# Tuning a minibinder against a Haliscomenobacter DUF4274 protein

The starting design is a 65-residue, four-helix minibinder that lies across a largely acidic surface of its target, a DUF4274 domain-containing protein from Haliscomenobacter.

Target: MIFIEEKTIDLAIDAISDSDERYDAALESIESQQSELMAYIFGEDEATFSEEEKDFLLYLLLIIWEAVRLKVDPIAPVTSDMLSDAEEASWEKMEANVGKKFRERLDEFFEETKQEDLLAFIEDALLDDEDSPVSKEGREPMFVMLKAVIDCLDKIN

Starting binder: VPALTREEAMLAYLRGRFPDPEAAARFFRAILAIDDDEDEEEEEELRGLSWAERHRRRRELREQR

Here is the predicted structure of the unmutated complex.
Amino acid sequence: MIFIEEKTIDLAIDAISDSDERYDAALESIESQQSELMAYIFGEDEATFSEEEKDFLLYLLLIIWEAVRLKVDPIAPVTSDMLSDAEEASWEKMEANVGKKFRERLDEFFEETKQEDLLAFIEDALLDDEDSPVSKEGREPMFVMLKAVIDCLDKIN
Amino acid sequence: VPALTREEAMLAYLRGRFPDPEAAARFFRAILAIDDDEDEEEEEELRGLSWAERHRRRRELREQR
């Protein structure tokens, strides 16, 4: 997939944060085009994330989706099998780096990604204690889920 | 509906992702035990920056280690 650069991500942030109409349009778009992705993120009512964390996860997902939509048309649908495979690979890396601090655990992910700016945006959002509702134990699961989305969108497009 | 604690729910989630349930438990305990306090001064330095500038600065700080 084409590299989604900082400027494109900033346009997506502005769209999703500053306009209820564009937020709703992005949500309708991803729901209609990416049903298996939406089921992966929200399919079961797991107690893993609070309601605030689920809302934040959706917010980040919509920014990723909007950023990709600005540069890619048409966007191919990702499958649950692709998402499961990407997630499994990421948990292997998390386990291999378990002795490191959160920021250092992500170094291997940044070395291997083709979408450094998207991944950096996600990392930054998860590190922001004042604006992020994500608990210490929720950071890695949320990072892995969103990285799986980025990896699958990159691979199929 | 039985309510799991956040800890129980997170551990159950991780057990589904690791090949060994003890590996999942070790990972969960490790991420909770790690102290990120030495990063507080660095994060304060970053507050006025954009997310992209923070990323570049964090990479620079990692290379100094």
């Amino acid at each position: 997939m084409i590299f989604i650069e900082e400027k494109t991500i900033d346009l997506a942030i502005d769209a999703i944060s500053d306009s209820d109409e564009r937020y709703d349009a992005a949500l309708e778009s991803i729901e209609s085009q990416q049903s298996e992705l939406m089921a992966y993120i929200f399919g079961e009512d797991e107690a893993t994330f609070s309601e605030e964390e689920k809302d934040f996860l959706l917010y980040l997902l919509l920014i990723i989706w909007e950023a990709v939509r600005l540069k890619v048309d048409p966007i191919a649908p990702v499958t649950s099998d692709m998402l499961s495979d990407a997630e499994e690979a990421s948990w292997e890396k998390m386990e291999a780096n378990v002795g490191k601090k959160f920021r250092e655990r992500l170094d291997e992910f940044f070395e291997e990604t083709k979408q450094e700016d998207l991944l950096a945006f996600i990392e930054d959002a998860l590190l922001d204690d004042e604006d992020s509702p994500v608990s210490k134990e929720g950071r890695e699961p949320m990072f892995v889920m969103l990285k799986a989305v980025i990896d699958c969108l990159d691979k199929i497009n | 509906v039985p309510a799991l604690t956040r800890e129980e729910a997170m551990l159950a989630y991780l057990r589904g992702r690791f090949p060994d349930p003890e590996a999942a438990a070790r990972f969960f305990r490790a991420i909770l035990a790690i102290d990120d306090d030495e990063d507080e001064e660095e994060e304060e330095e970053l507050r006025g920056l954009s997310w992209a500038e923070r990323h570049r600065r964090r990479r620079e700080l990692r290379e100094q280690r």

Binder helices 1 and 2 gather around target Trp91 and Pro141, the following loop passes target Lys101 and Arg103, and helix 4 presents arginines to the target's carboxylates. All structures and outcomes here are computed, not measured, and may be mistaken. Each round mutates the current lead, the best design so far.

## Round 1: Asp39Ala/Arg54Lys

Binder Asp39 and Arg54 form salt bridges with target Arg103 and Asp124, respectively. Is Asp39Ala/Arg54Lys worth making?

Result: Probably not; binding is predicted to fall, so the starting design stays. The variant cannot be placed reliably on the target. Losing aspartate's charge may matter, but neither mutation is tested alone.

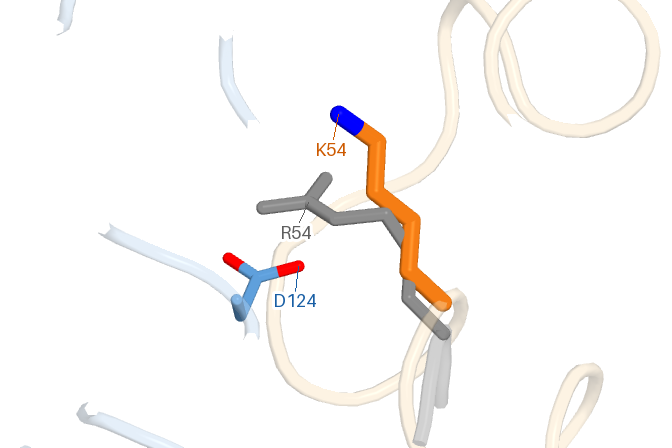
Arg54Lys overlaid on the earlier pose near target Asp124, with the old side chain gray, the new orange and target residues blue. Each close-up shows one of several predicted models, with close polar atoms joined by dashes; a bond that most other predictions lack is treated as absent in the text.

## Round 2: Phe18Met/Trp51Arg

Binder Phe18 touches target Trp91 and Glu95, while binder Trp51 lies against target Ala120 and Phe121 amid acidic residues. Does Phe18Met/Trp51Arg deserve priority?

Result: Yes; predicted binding rises, and both mutations are kept. Methionine retains the same partners. Arginine preserves much of the packing and forms salt bridges with target Glu6 and Asp10, plausibly suiting this acidic patch better.

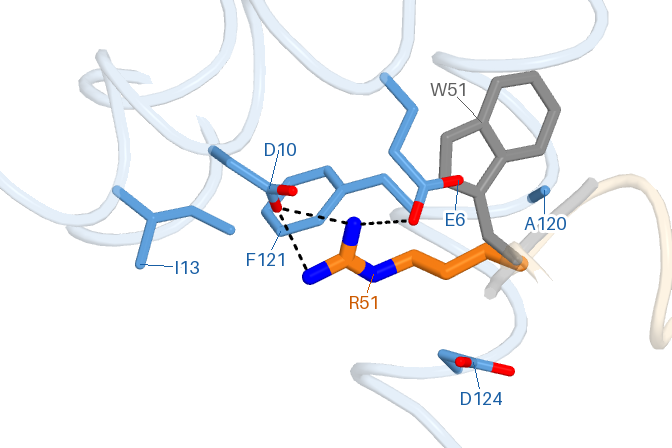
Trp51Arg on the new pose, among target Glu6, Asp10, Phe121 and Asp124.

## Round 3: Val1Pro

Binder Val1 has no lasting contact with the target. Would binding be better or worse after Val1Pro?

Result: Better, by prediction, and the mutation joins the current lead. Proline finds no steady partner either, so the contacts leave the gain unexplained.

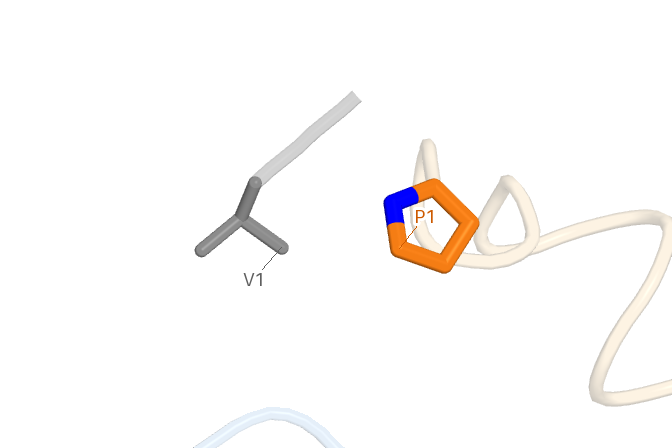
Val1Pro on the new pose, with no target residue close enough to draw.

## Round 4: Ala9Arg/Pro19Ser/Ile34Asp

Binder Ala9 touches target Ala47, Pro19 meets target Glu88 and Glu92, and Ile34 rests against target Gly99 and Lys101. Does Ala9Arg/Pro19Ser/Ile34Asp help or hurt?

Result: It helps predicted binding, and all three carry forward. Arginine hydrogen-bonds to the backbone of target Ala47, serine to target Glu95, and aspartate to the backbone of target Phe102. Any of these polar links could contribute.

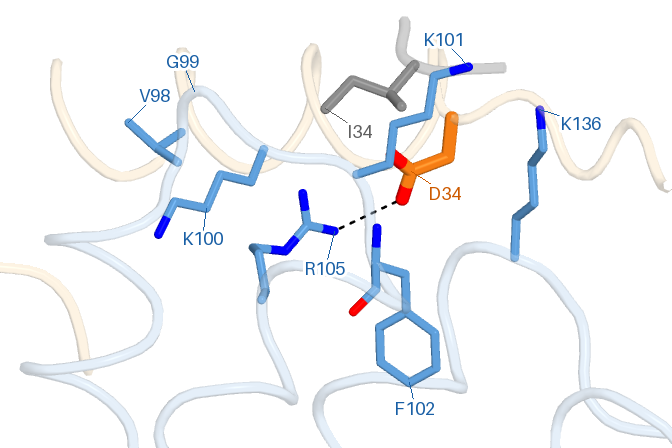
Ile34Asp beside target Lys101, Phe102, Arg105 and Lys136.

## Round 5: Gly16Pro/Asp36Tyr

Binder Gly16 has no regular target partner, and binder Asp36 pairs with target Arg139. Is Gly16Pro/Asp36Tyr a stronger or weaker candidate?

Result: Stronger, as modelled, and it becomes the current lead. Tyrosine nestles among target Phe102, Leu127, Lys136 and Arg139, packing that may outweigh the lost salt bridge. Proline adds no contact but could affect the binder's shape.

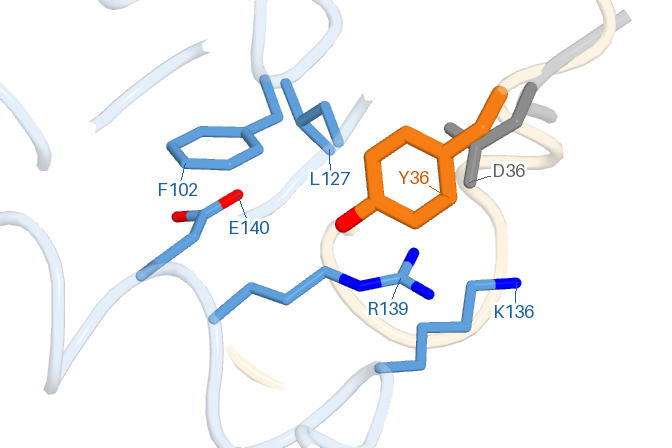
Asp36Tyr among target Phe102, Leu127, Lys136 and Arg139.

## Round 6: Glu7Ser/Met10Ile/Ala12Leu

Binder Glu7 sits near the like-charged target Glu137, Met10 touches target Thr48 and Glu137, and binder Ala12 lacks a steady partner. Is Glu7Ser/Met10Ile/Ala12Leu worthwhile?

Result: Not for binding; little change is expected, and the current lead stays. Serine removes a repulsion while isoleucine loses target Thr48, so small effects may cancel. Leucine adds no contact.

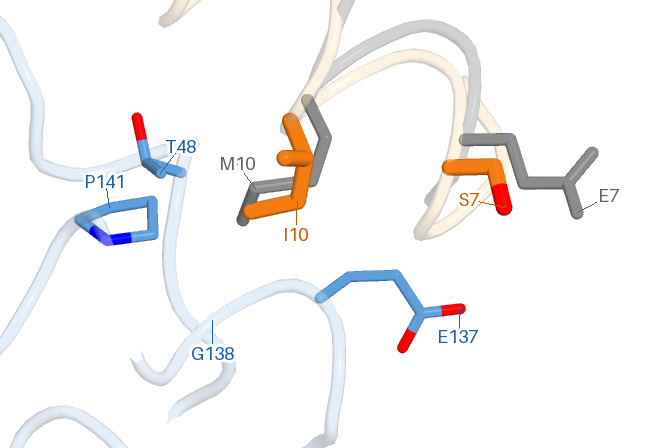
Met10Ile and Glu7Ser near target Thr48, Glu137 and Pro141.

## Round 7: Arg59Glu/Arg62Glu

Binder Arg59 forms salt bridges with target Asp107 and Glu111, and binder Arg62 with target Glu104 and Asp107. Should Arg59Glu/Arg62Glu be prioritized?

Result: No, set it aside; predicted binding falls sharply. Both glutamates face those same acidic residues, probably turning attraction into repulsion.

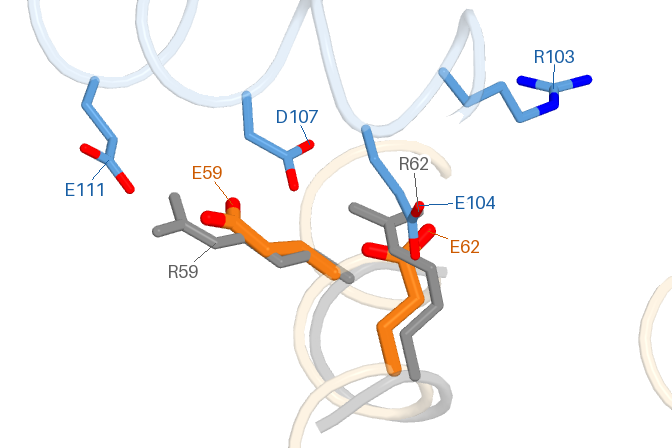
Arg59Glu and Arg62Glu near target Glu104, Asp107 and Glu111.

## Round 8: Ala23Asn/Tyr36Trp

Binder Ala23 grazes target Glu95, and binder Tyr36 occupies the niche by target Phe102 and Leu127. Would Ala23Asn/Tyr36Trp bind better or worse?

Result: Worse, by prediction, so neither is kept. Asparagine hydrogen-bonds to target Glu95, but tryptophan retains only target Leu127. The larger ring may fit the niche poorly.

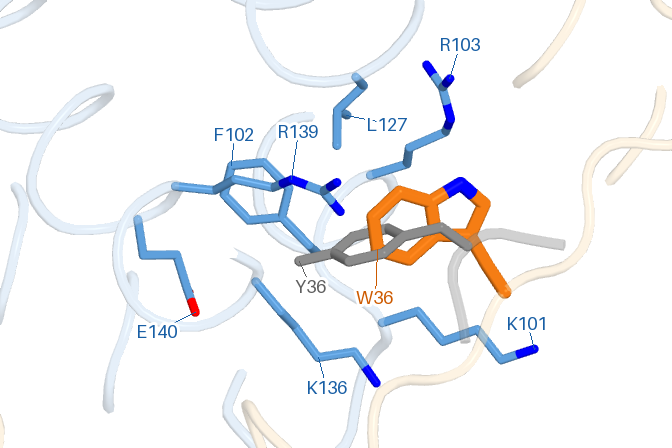
Tyr36Trp near target Phe102, Leu127, Lys136 and Arg139.

## Round 9: Ala12Ser/Asp34Leu

Binder Ala12 lies outside the contact surface, while binder Asp34 touches target Lys101 and hydrogen-bonds with target Phe102 and Lys136. Does Ala12Ser/Asp34Leu help or hurt?

Result: It hurts computed binding and is dropped. Serine gains no partner and leucine only brushes target Lys136, suggesting that the loop misses its hydrogen bonds.

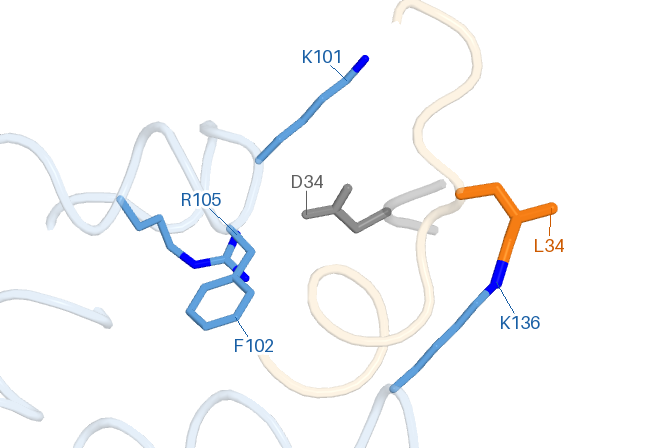
Asp34Leu beside target Lys101, Phe102, Arg105 and Lys136.

## Round 10: Glu38Asp/Arg54Lys

Binder Glu38 pairs with target Arg103, and binder Arg54 with target Asp124. Is Glu38Asp/Arg54Lys a stronger or weaker candidate?

Result: Neither; predicted binding is similar, and the current lead stands. Aspartate keeps its salt bridge, though near the like-charged target Asp128, while lysine loses its own. That loss seems tolerable, casting suspicion on Asp39Ala in round 1.

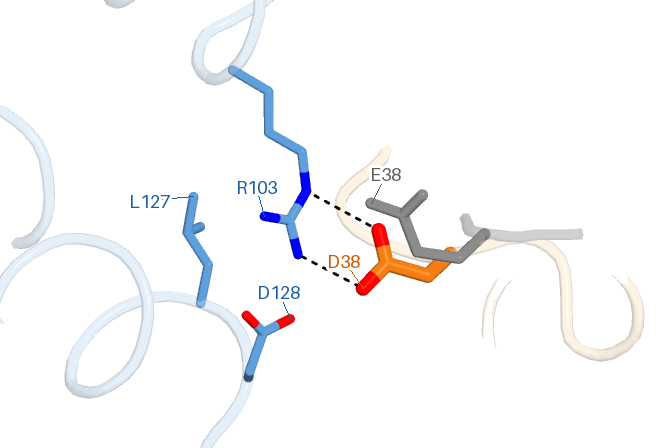
Glu38Asp near target Arg103, Leu127 and Asp128.

## Round 11: Tyr36Gln/Arg62Asp

Binder Tyr36 fills its niche by target Leu127, and binder Arg62 bridges target Glu104 and Asp107. Is Tyr36Gln/Arg62Asp worth making?

Result: Probably not; a large drop in binding is predicted, and the pair is discarded. Glutamine only skims target Arg103 and Leu127, while aspartate puts negative charge beside target Glu104. Both lost packing and charge reversal probably contribute.

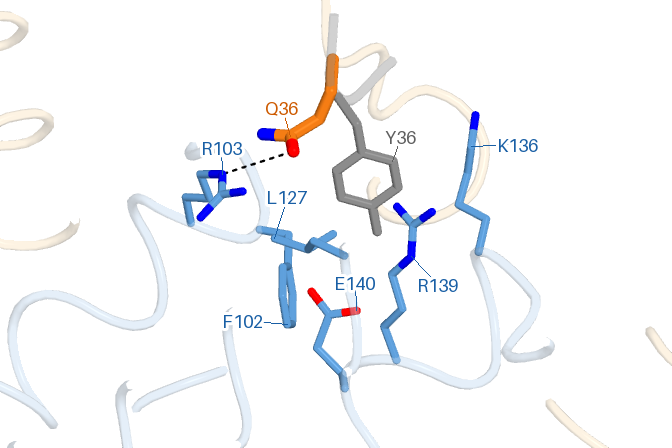
Tyr36Gln near target Phe102, Arg103, Leu127 and Arg139.

## Round 12: Tyr13Glu/Ala23Tyr

Binder Tyr13 lies against target Thr48, Trp91 and Pro141, while binder Ala23 just reaches target Glu95. Should Tyr13Glu/Ala23Tyr get priority?

Result: No; predicted binding falls steeply, and the current lead stays. No dependable pose emerges, so the cause is uncertain. Swapping a packed ring for a carboxylate on an acidic surface could be costly, as could the new tyrosine's bulk.

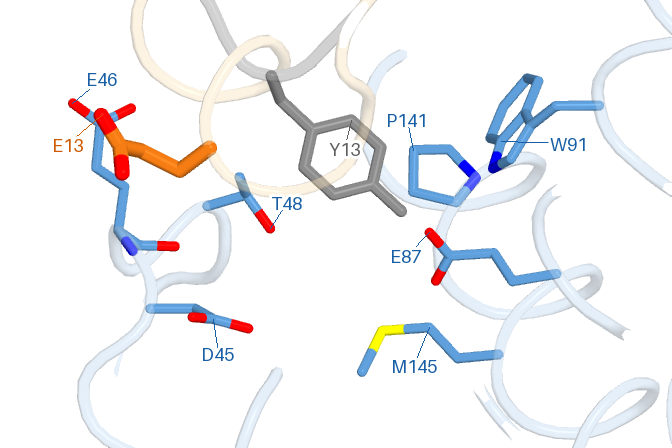
Tyr13Glu overlaid on the earlier pose, near target Thr48, Glu87, Trp91 and Pro141.

## Round 13: Phe27Trp/Asp34Glu

Binder Phe27 contacts target Trp91, Met94, Glu95, Val98, Arg105 and Glu140, and binder Asp34 bonds to the backbone of target Phe102. Is binding better or worse after Phe27Trp/Asp34Glu?

Result: Much worse, as modelled, and neither is retained. Tryptophan loses target Met94, Glu95 and Arg105. Glutamate gains a salt bridge to target Arg105 but gives up the Phe102 bond. Either side chain may be too large for its site.

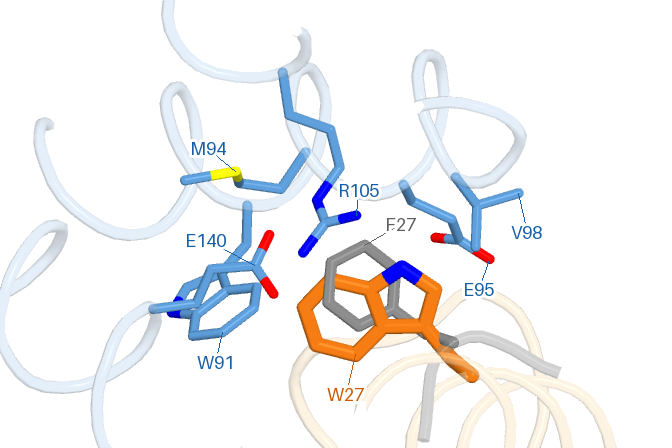
Phe27Trp among target Trp91, Met94, Val98 and Glu140.

## Round 14: Met10Ile/Phe28Leu

Binder Met10 and Phe28 both touch target Glu137, and the methionine also reaches target Thr48. Does Met10Ile/Phe28Leu help or hurt?

Result: It helps predicted binding, and both enter the current lead. Isoleucine keeps only target Glu137, which leucine hardly reaches. Elsewhere, binder Tyr13 gains a hydrogen bond to target Trp91 and binder Arg17 settles against target Glu87, so the benefit may be indirect. Met10Ile also appears in the neutral round 6, but neither mutation is isolated.

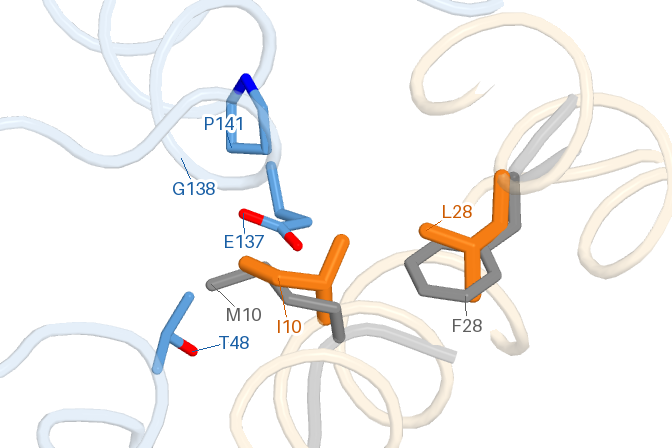
Met10Ile and Phe28Leu near target Thr48, Glu137 and Pro141.

## Round 15: Phe27Leu

Binder Phe27 spans the patch around target Trp91, Met94 and Val98. Does Phe27Leu make a stronger or weaker candidate?

Result: Weaker, by prediction, so phenylalanine stays. Leucine reaches only target Trp91 and Val98. Together with round 13, this suggests that the site rewards phenylalanine's shape, beyond hydrophobicity alone.

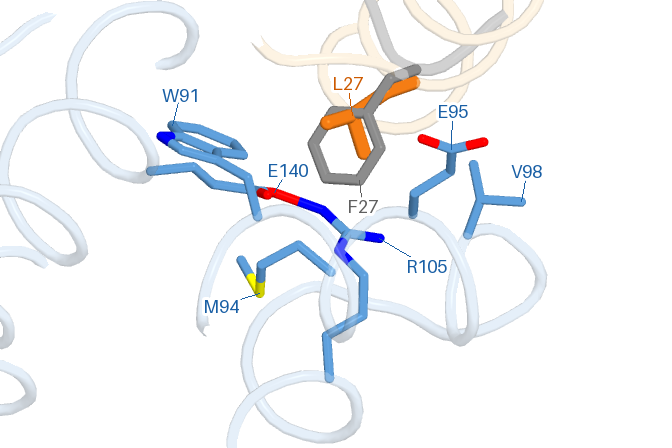
Phe27Leu among target Trp91, Met94, Val98 and Glu140.

## Round 16: Tyr36Ser/His55Tyr

Binder Tyr36 sits by target Phe102 and Leu127, while binder His55 touches target Phe110 and hydrogen-bonds to target Glu123. Is Tyr36Ser/His55Tyr worthwhile?

Result: Probably not; binding is expected to fall greatly, and the current lead holds. Serine touches only target Arg103. The new tyrosine keeps target Phe110 but bonds to target Asp107 instead. The emptied niche is a plausible cause, though the histidine swap may share the blame.

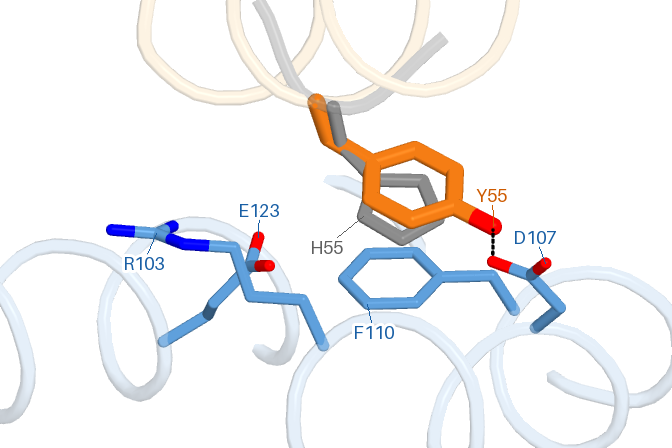
His55Tyr near target Asp107, Phe110 and Glu123.

## Round 17: Leu14Ile/Arg62Val

Binder Leu14 rests on target Trp91, and binder Arg62 pairs with target Glu104 and Asp107. Should Leu14Ile/Arg62Val be prioritized?

Result: No; predicted binding drops sharply, and neither is adopted. Isoleucine still touches target Trp91, although binder Tyr13 loses its hold there. Valine touches target Glu104 but cannot form salt bridges, so simply removing the positive charge may be costly.

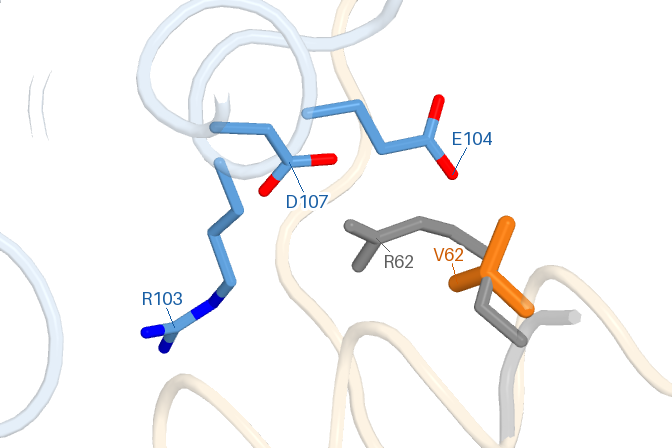
Arg62Val near target Arg103, Glu104 and Asp107.

## The resulting design and what the target favors

The best design comes from round 14 and is predicted to bind far better than the start, with a confidently modelled interface. It carries Val1Pro/Ala9Arg/Met10Ile/Gly16Pro/Phe18Met/Pro19Ser/Phe28Leu/Ile34Asp/Asp36Tyr/Trp51Arg.

Final binder: PPALTREERILAYLRPRMSDPEAAARFLRAILADDYDEDEEEEEELRGLSRAERHRRRRELREQR

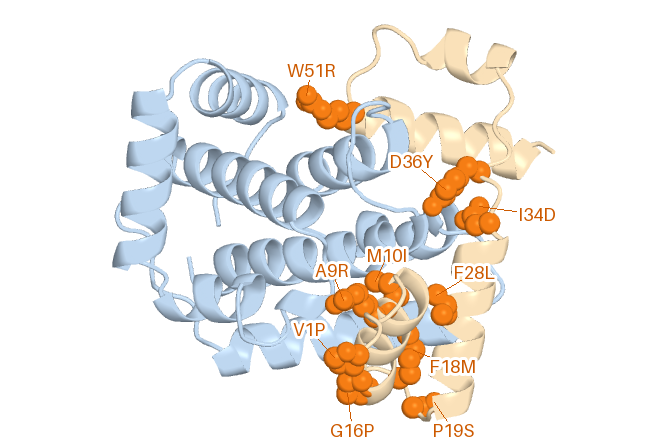
The final complex, with the target pale blue, the binder pale orange and mutated side chains as orange spheres.

The predictions favor positive charge along binder helix 4: Arg51 facing target Glu6 and Asp10, and binder Arg59 and Arg62 facing target Glu104, Asp107 and Glu111. They also favor well-fitted rings, with binder Tyr13 and Phe27 around target Trp91 and binder Tyr36 beside target Phe102 and Leu127. At binder position 34, they prefer a short aspartate that bonds to the target backbone.

They argue against acidic replacements at binder positions 13, 59 and 62, removing the charge at 62, resizing the rings at 27 and 36, and a longer or hydrophobic side chain at 34. Of these preferences, only binder Phe27 is supported by a single mutation; the rest are inferred from combined changes.